Interviewer: The target is a bacterial DUF4019 domain-containing protein: MKKYYIYWLLIIACGLSACGKPSSSHAEQEKAATDAALAWLALIDKGSYKESWEQSAVPFKNSLTPEKWAEMVKPVRAPLGKVESREVRNRDYMTELPGAPKGEYVIIQFKTQFENKKDAIETVTPMLEDGKWKVSGYFIK

The starting binder is a nanobody, numbered sequentially along its chain: QVQLVESGGGLVQAGGSLRLSCAASGFTYDIPFMYWYRQAPGKEREWVAAIGEFVFGTEYADSVKGRFTISRDNAKNTVYLQMNSLKPEDTAVYYCYVIQGGKYWGQGTQVTVSA

Predicted structure:
Amino acid sequence: MKKYYIYWLLIIACGLSACGKPSSSHAEQEKAATDAALAWLALIDKGSYKESWEQSAVPFKNSLTPEKWAEMVKPVRAPLGKVESREVRNRDYMTELPGAPKGEYVIIQFKTQFENKKDAIETVTPMLEDGKWKVSGYFIK
Amino acid sequence: QVQLVESGGGLVQAGGSLRLSCAASGFTYDIPFMYWYRQAPGKEREWVAAIGEFVFGTEYADSVKGRFTISRDNAKNTVYLQMNSLKPEDTAVYYCYVIQGGKYWGQGTQVTVSA
């Protein structure tokens, strides 16, 4: 009885391996992307805006210069003060994003409390680039 | 409670124009990316246009570049698709698609382009 049960399970598993990546495989990518987003956000949090540009994905770097990036992000982030808390609210694994090459992306939205803004939403979008997750977009509201 | 409502579809002659709208409601946070897809009878749903926040702008499928323009009104949480120089090949159901803590589709709006 147990031998036939194990035999059938192995057959089913082989048949499913030909499909694209199942949704259960995204948990690893989502975790890695979140770690990359948090490391990148640490640069933004301490005002290291040009370094955050240097650590970004190629499509981000091709869209604007490090000087333009710092000029855009500093007026938005500096007045908010220090980060008091940051929580992941959702993550969405994607293979298609506007203005970006085909690939693997994770859209991450954080609920973030700053000293001077208690209900901010940060959107960070890491992409897989040469085996490493790198931020390709940032938005805060 | 989340809703995507498309409108603006209809029947139009080749060379004509239509403007589609998709009103998004019930989303807790700003919607970072909004999309238009379409599905012709007997075909798979295909991407048409996308609009993103910040570093990303707009992107189009090759078949619609130069004819279609995607735009958004963040105050109304609404995305638009301006469709010009319409061809019979553009006949499809057009779907709004949004990603925020899940993947959300509208019910679709029919666009029919007669020769």
């Amino acid at each position: 009885m147990k031998k036939y049960y194990i035999y059938w399970l192995l057959i089913i598993a082989c048949g499913l391996s030909a499909c694209g990546k199942p949704s259960s495989s995204h948990a690893e990518q989502e975790k890695a992307a979140t770690d990359a987003a948090l490391a990148w956000l640490a640069l933004i949090d301490k005002g290291s805006y040009k370094e955050s540009w240097e650590q970004s994905a190629v499509p981000f770097k091709n869209s604007l210069t490090p000087e333009k990036w710092a000029e855009m992000v500093k007026p938005v982030r500096a007045p908010l003060g220090k980060v008091e808390s940051r929580e992941v609210r959702n993550r969405d694994y994607m293979t298609e994003l506007p203005g970006a090459p085909k690939g693997e992306y994770v859209i991450i939205q954080f609920k973030t409390q700053f000293e001077n803004k208690k209900d901010a939403i940060e959107t960070v979008t890491p992409m897989l680039e040469d085996g490493k997750w790198k931020v390709s977009g940032y938005f805060i509201k | 409670q989340v809703q995507l409502v498309e409108s603006g579809g209809g029947l139009v002659q080749a060379g004509g124009s239509l403007r589609l709208s998709c009103a998004a409601s019930g989303f807790t946070y700003d919607i970072p990316f909004m999309y238009w897809y379409r599905q012709a009878p007997g075909k798979e749903r295909e991407w048409v246009a996308a609009i993103g926040e910040f570093v990303f702008g707009t992107e189009y499928a090759d078949s619609v570049k130069g004819r279609f323009t995607i735009s958004r009104d963040n105050a109304k949480n609404t995305v638009y698709l301006q469709m010009n120089s319409l061809k019979p090949e553009d006949t499809a159901v057009y779907y709004c698609y949004v990603i925020q803590g899940g993947k959300y589709w509208g019910q679709g709006t029919q666009v029919t382009v007669s020769a």

Where do they meet?

Designer: On target strands carrying Asp92, Ile107, Gln109 and Phe139, the loop around Pro98, and neighbouring helices. All structures and outcomes here are computed, not measured. Each mutant is compared with the incumbent, the best design so far.

Interviewer: The binder's Tyr29, in CDR1, hydrogen-bonds to target Arg89 and rests against it and Ile121. Suppose lysine took its place. Would binding be poorer?

Designer: Yes, predicted to be poorer, with no reliable pose. Lysine lacks the ring and may be repelled by Arg89.

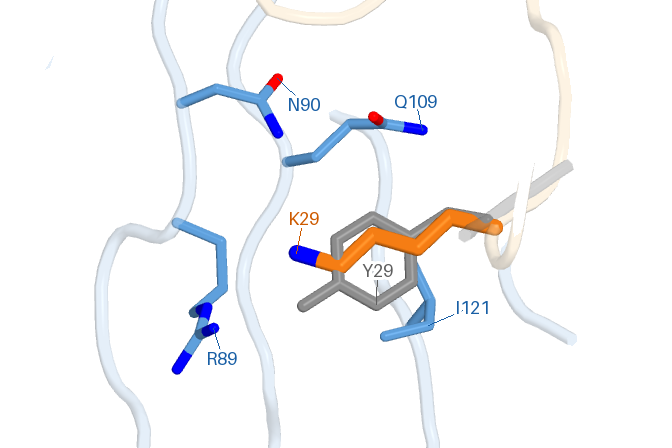
Lysine (orange) in place of Tyr29 (gray), overlaid on the earlier pose near target Arg89 and Ile121 (blue). Throughout, dashed lines are the polar contacts of just the one model drawn; some don't hold up in repeat predictions, and the text doesn't count them.

Interviewer: In CDR3, Gly102 hydrogen-bonds through its backbone to target Asp92. How does leucine there rank?

Designer: Below the incumbent in predicted binding, and its placement is uncertain. The loop may need glycine's flexibility to reach Asp92.

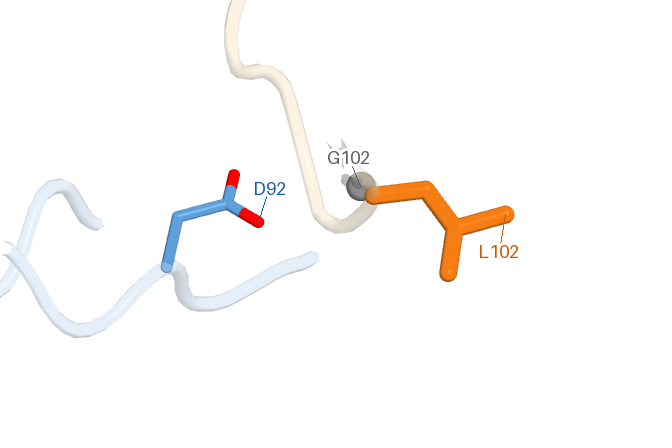
Leucine in place of Gly102, overlaid on the earlier pose by target Asp92.

Interviewer: Binder Asp30 makes a salt bridge with target Lys141 and a backbone bond to Gln109. Binder Tyr35 bonds to the target's Glu96 backbone and touches Pro98. How is binding affected by tyrosine at 30 with aspartate at 35?

Designer: Negatively, the prediction says, and no dependable pose emerges. Losing the salt bridge or the ring against Pro98 could be responsible.

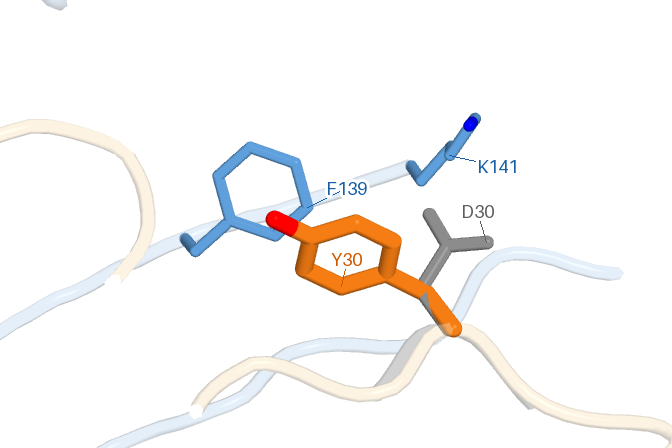
Tyrosine in place of Asp30, overlaid on the earlier pose near target Phe139 and Lys141.

Interviewer: Is glutamine in place of Tyr29, the ring against target Arg89 and Ile121, a gain-of-affinity substitution?

Designer: No, predicted affinity falls, and the pose is unresolved. Since neutral glutamine also loses, the missing ring explains both mutants better than charge does.

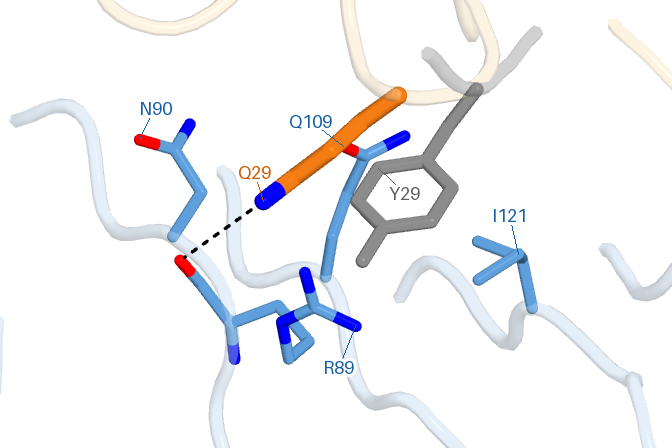
Glutamine in place of Tyr29, near target Arg89 and Ile121.

Interviewer: Phe56, in CDR2, lies against target Pro98, Ala100 and Ser136. Hypothetically, would leucine make binding worse or better?

Designer: Worse, as modelled, with no trustworthy placement. Leucine is hydrophobic too, but perhaps too small to span those residues.

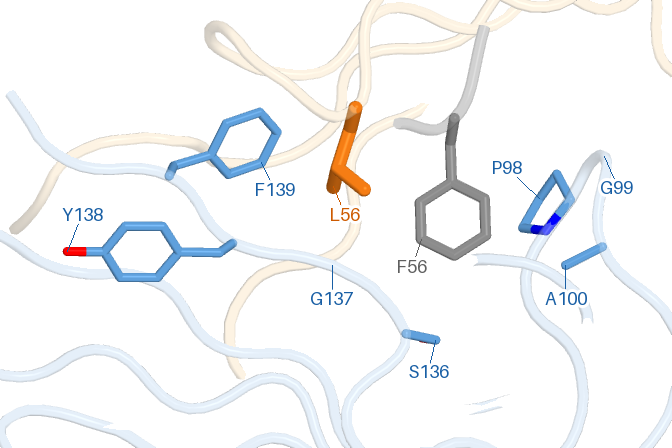
Leucine in place of Phe56, near target Pro98, Ala100 and Ser136.

Interviewer: Binder Ala50 touches target Pro98, and binder Gln100 grazes Asn90, Asp92 and Gln109. With leucine at 50 and tyrosine at 100, how does the mutant compare?

Designer: It is expected to bind worse and has no convincing pose. Either larger side chain might crowd the interface.

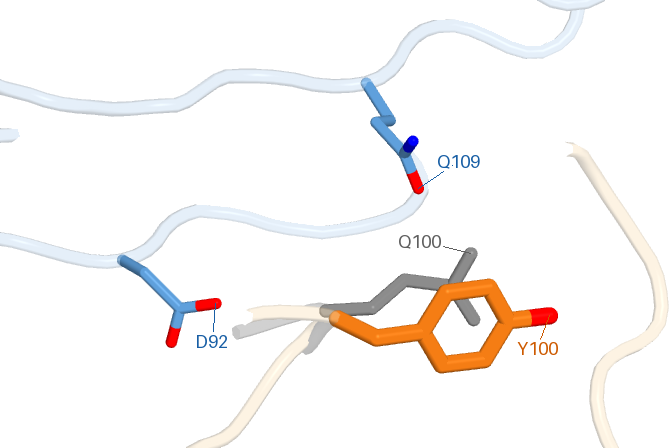
Tyrosine in place of Gln100, near target Asp92 and Gln109.

Interviewer: In CDR2, Gly52 hardly reaches target Pro98, and Glu53 touches Phe139. Suppose they became phenylalanine and aspartate, respectively. A poorer binder?

Designer: No, a better one by prediction, and the new incumbent. Phe52 meets target Leu97 and Gly99, Asp53 keeps Phe139, and binder Phe56 gains target Pro59. The ring may fill empty space, though this pair alone cannot assign credit.

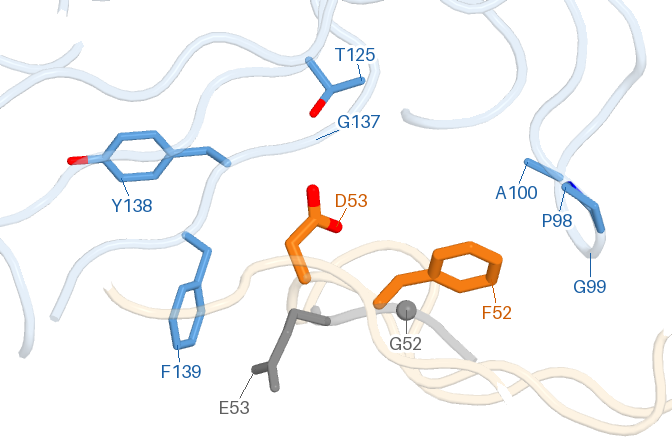
Phenylalanine in place of Gly52 and aspartate in place of Glu53, near target Gly99 and Phe139.

Interviewer: How does glycine in place of Phe52, the ring on target Leu97 and Gly99, rank when Asp53 stays?

Designer: Below the incumbent in computed binding. Glycine makes no lasting contact, and binder Phe56 loses target Pro59, although binder Tyr37 gains Pro98. This isolates a contribution from Phe52, which stays.

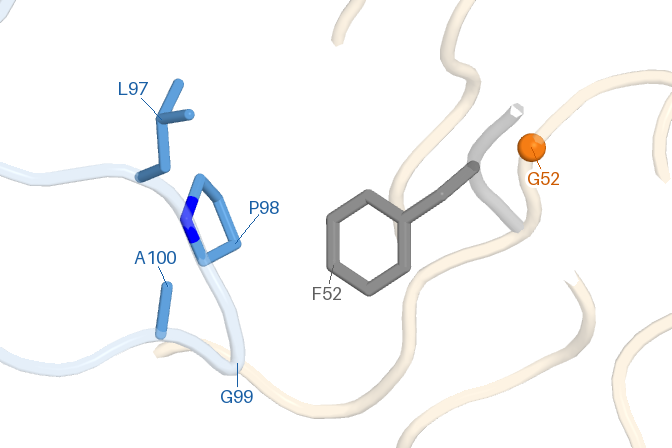
Glycine in place of Phe52, beside target Leu97 through Ala100.

Interviewer: Binder Gln100 now hydrogen-bonds to target Gln109, and Gly102 still holds Asp92. How is binding affected by histidine at 100 with glutamine at 102?

Designer: Negatively in the model, which cannot place the mutant reliably. Either substitution could disturb the hydrogen bonds of CDR3.

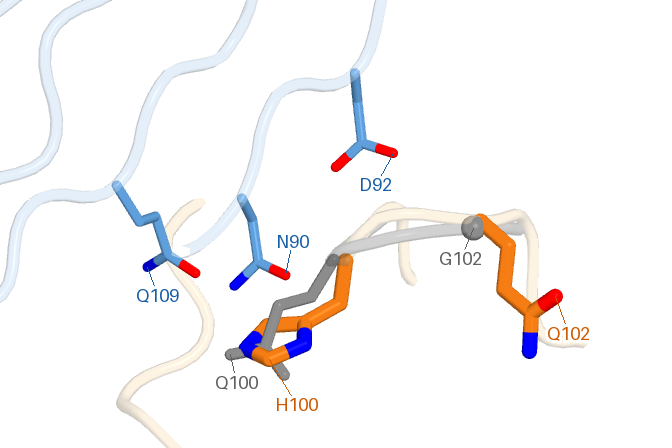
Histidine in place of Gln100 and glutamine in place of Gly102, overlaid on the earlier pose near target Asp92 and Gln109.

Interviewer: Pro32, in CDR1, sits against target Gln109 and Thr123. Does tyrosine there gain affinity?

Designer: No, it reduces predicted affinity and leaves the pose in doubt. Compact, rigid proline probably fits where a large ring cannot.

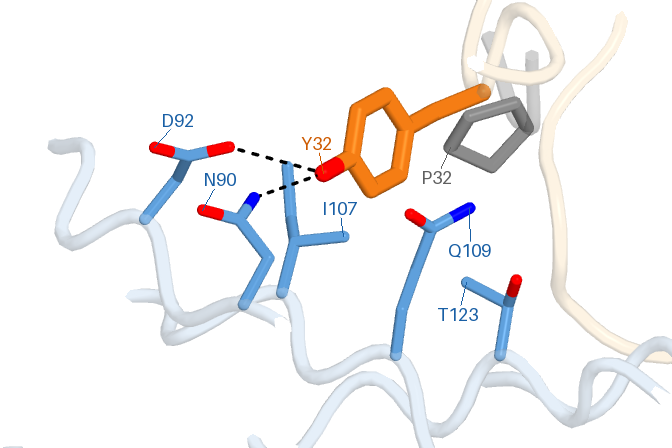
Tyrosine in place of Pro32, near target Gln109 and Thr123.

Interviewer: Binder Phe56 currently touches target Pro59 and Pro101. Would tryptophan make binding worse or better?

Designer: Better, as computed, so it carries forward. Trp56 lies against target Ala100, Tyr105 and Ser136, and binder Tyr35 gains a bond to the Pro98 backbone. Taken with the leucine result, this suggests a broad aromatic surface suits the spot.

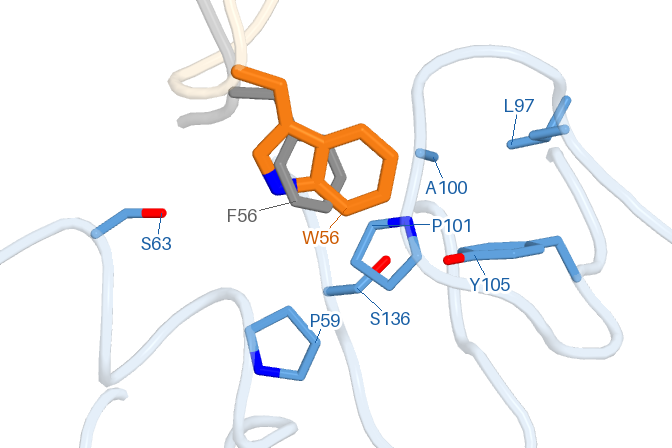
Tryptophan in place of Phe56, near target Ala100, Tyr105 and Ser136.

Interviewer: Phe33, in CDR1, contacts target Ile107 and Thr125. With tyrosine in its place, how does the mutant compare?

Designer: It is predicted to bind better and becomes the incumbent. The ring touches target Leu97 and Ile107, and Tyr33 hydrogen-bonds to Thr125, so the added hydroxyl probably helps. Binder Pro32, Tyr37 and Phe52 gain packing, while Tyr29 and Tyr35 lose their hydrogen bonds to Arg89 and Pro98.

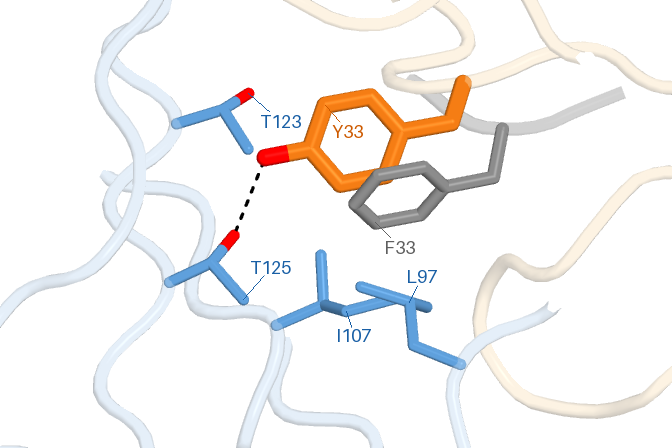
Tyrosine in place of Phe33, near target Leu97, Ile107 and Thr125.

Interviewer: Binder Gly101 and Gly102 both make backbone bonds to target Asp92. Suppose they became aspartate and leucine, respectively. Would binding suffer?

Designer: Yes, the predicted loss is large. Asp101 bonds to target Asn90 but brings negative charge close to Asp92. Leu102 finds no stable partner, and binder Ile99 loses target Asp92 and Ile107. Repulsion and lost backbone bonds probably both contribute.

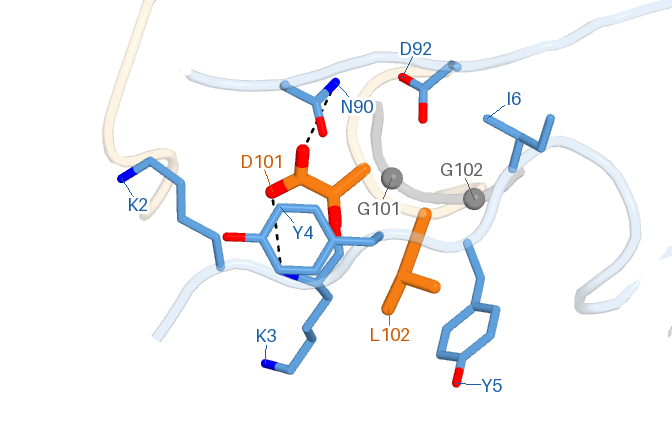
Aspartate in place of Gly101 and leucine in place of Gly102, near target Asn90 and Asp92.

Interviewer: Val55, in CDR2, nestles against target Phe60, Leu64, Trp69 and Gly137. How does isoleucine rank?

Designer: Below the incumbent, by prediction. It keeps the hydrophobic partners but loses Gly137, as does binder Asp53. The extra carbon may nudge the loop off that strand.

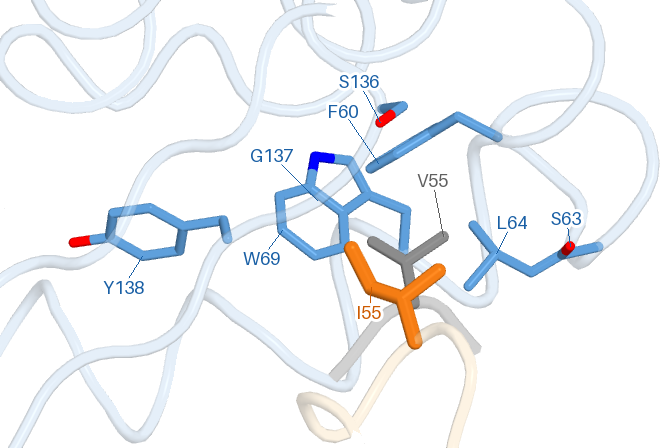
Isoleucine in place of Val55, near target Phe60, Leu64, Trp69 and Gly137.

Interviewer: Binder Asp30 still pairs with target Lys141 and bonds to Gln109, while Tyr35 rests on Pro98. How is binding affected by arginine at 30 with phenylalanine at 35?

Designer: Positively, in the prediction, and both carry forward. Arg30 gives up the salt bridge, keeps the backbone bond and lies against target Phe139. Phe35 retains Pro98, and binder Phe54 gains target Phe60, Ser136 and Gly137, though some packing elsewhere is lost. Tyr35's hydroxyl may have become expendable, but neither substitution can be credited alone.

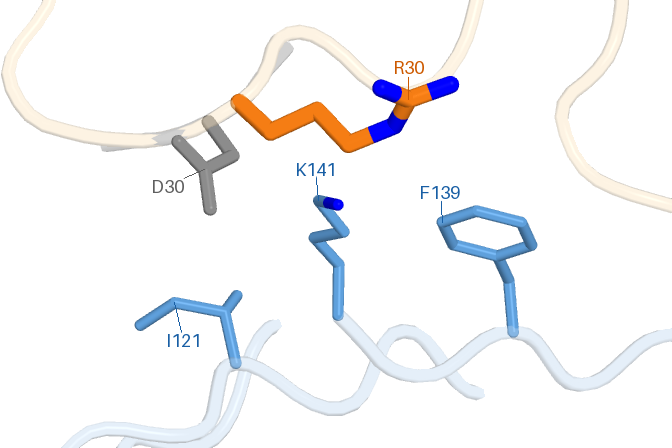
Arginine in place of Asp30, near target Phe139 and Lys141.

Interviewer: Binder Phe54 covers target Phe60 and Ser136 through Tyr138, and Gln100 bonds to Gln109. Does threonine at 54 with arginine at 100 gain affinity?

Designer: No, predicted affinity drops sharply, and the pose shifts. Thr54 touches only Gly137. Arg100 keeps the Gln109 bond, but binder Ile99 and Gly102 lose target Asp92. The missing ring is a plausible cause, though arginine may contribute.

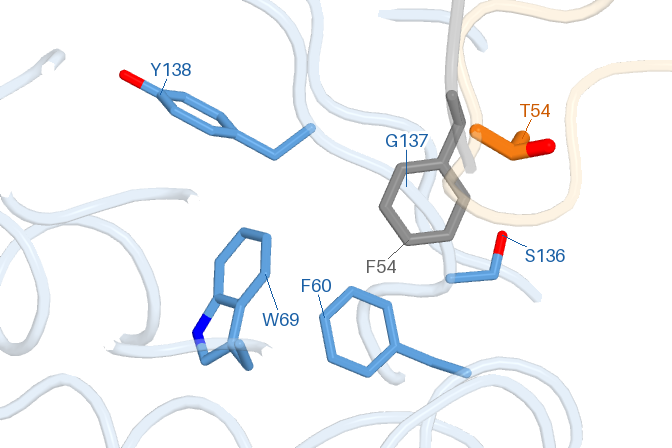
Threonine in place of Phe54, near target Phe60, Gly137 and Tyr138.

Interviewer: Which design is best overall?

Designer: The one with Arg30, Tyr33, Phe35, Phe52, Asp53 and Trp56, predicted to bind far better than the start, with a confidently modelled interface: QVQLVESGGGLVQAGGSLRLSCAASGFTYRIPYMFWYRQAPGKEREWVAAIFDFVWGTEYADSVKGRFTISRDNAKNTVYLQMNSLKPEDTAVYYCYVIQGGKYWGQGTQVTVSA

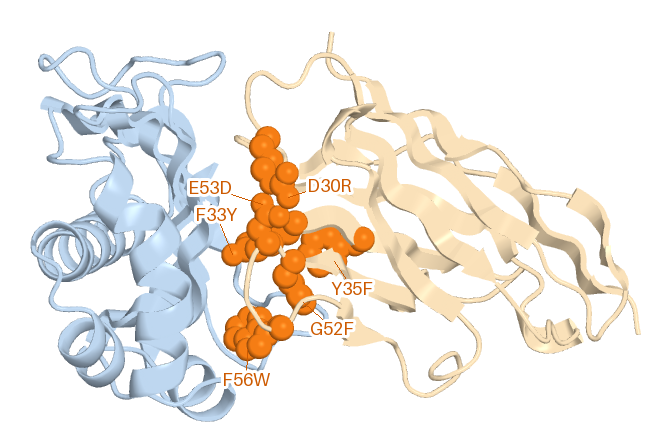
The final complex, with the target pale blue, the binder pale orange and the changed side chains as orange spheres.

Interviewer: What does this target want from a binder?

Designer: The predictions favor aromatic coverage: binder Phe52, and probably Phe35, on the target's Leu97 to Gly99 loop, Trp56 against Tyr105, Phe54 by Phe60, and Tyr29 against Arg89. At 33 they favor a ring that can also hydrogen-bond to target Thr125. Position 30 can do without its salt bridge, at least with arginine there and Phe35 alongside.

They also favor compact residues at binder positions 32 and 55, and a CDR3 that keeps Gln100 by target Gln109 and glycines at 101 and 102 bonded to Asp92. Avoid removing the rings, adding bulk at those compact positions and, probably, placing negative charge beside Asp92.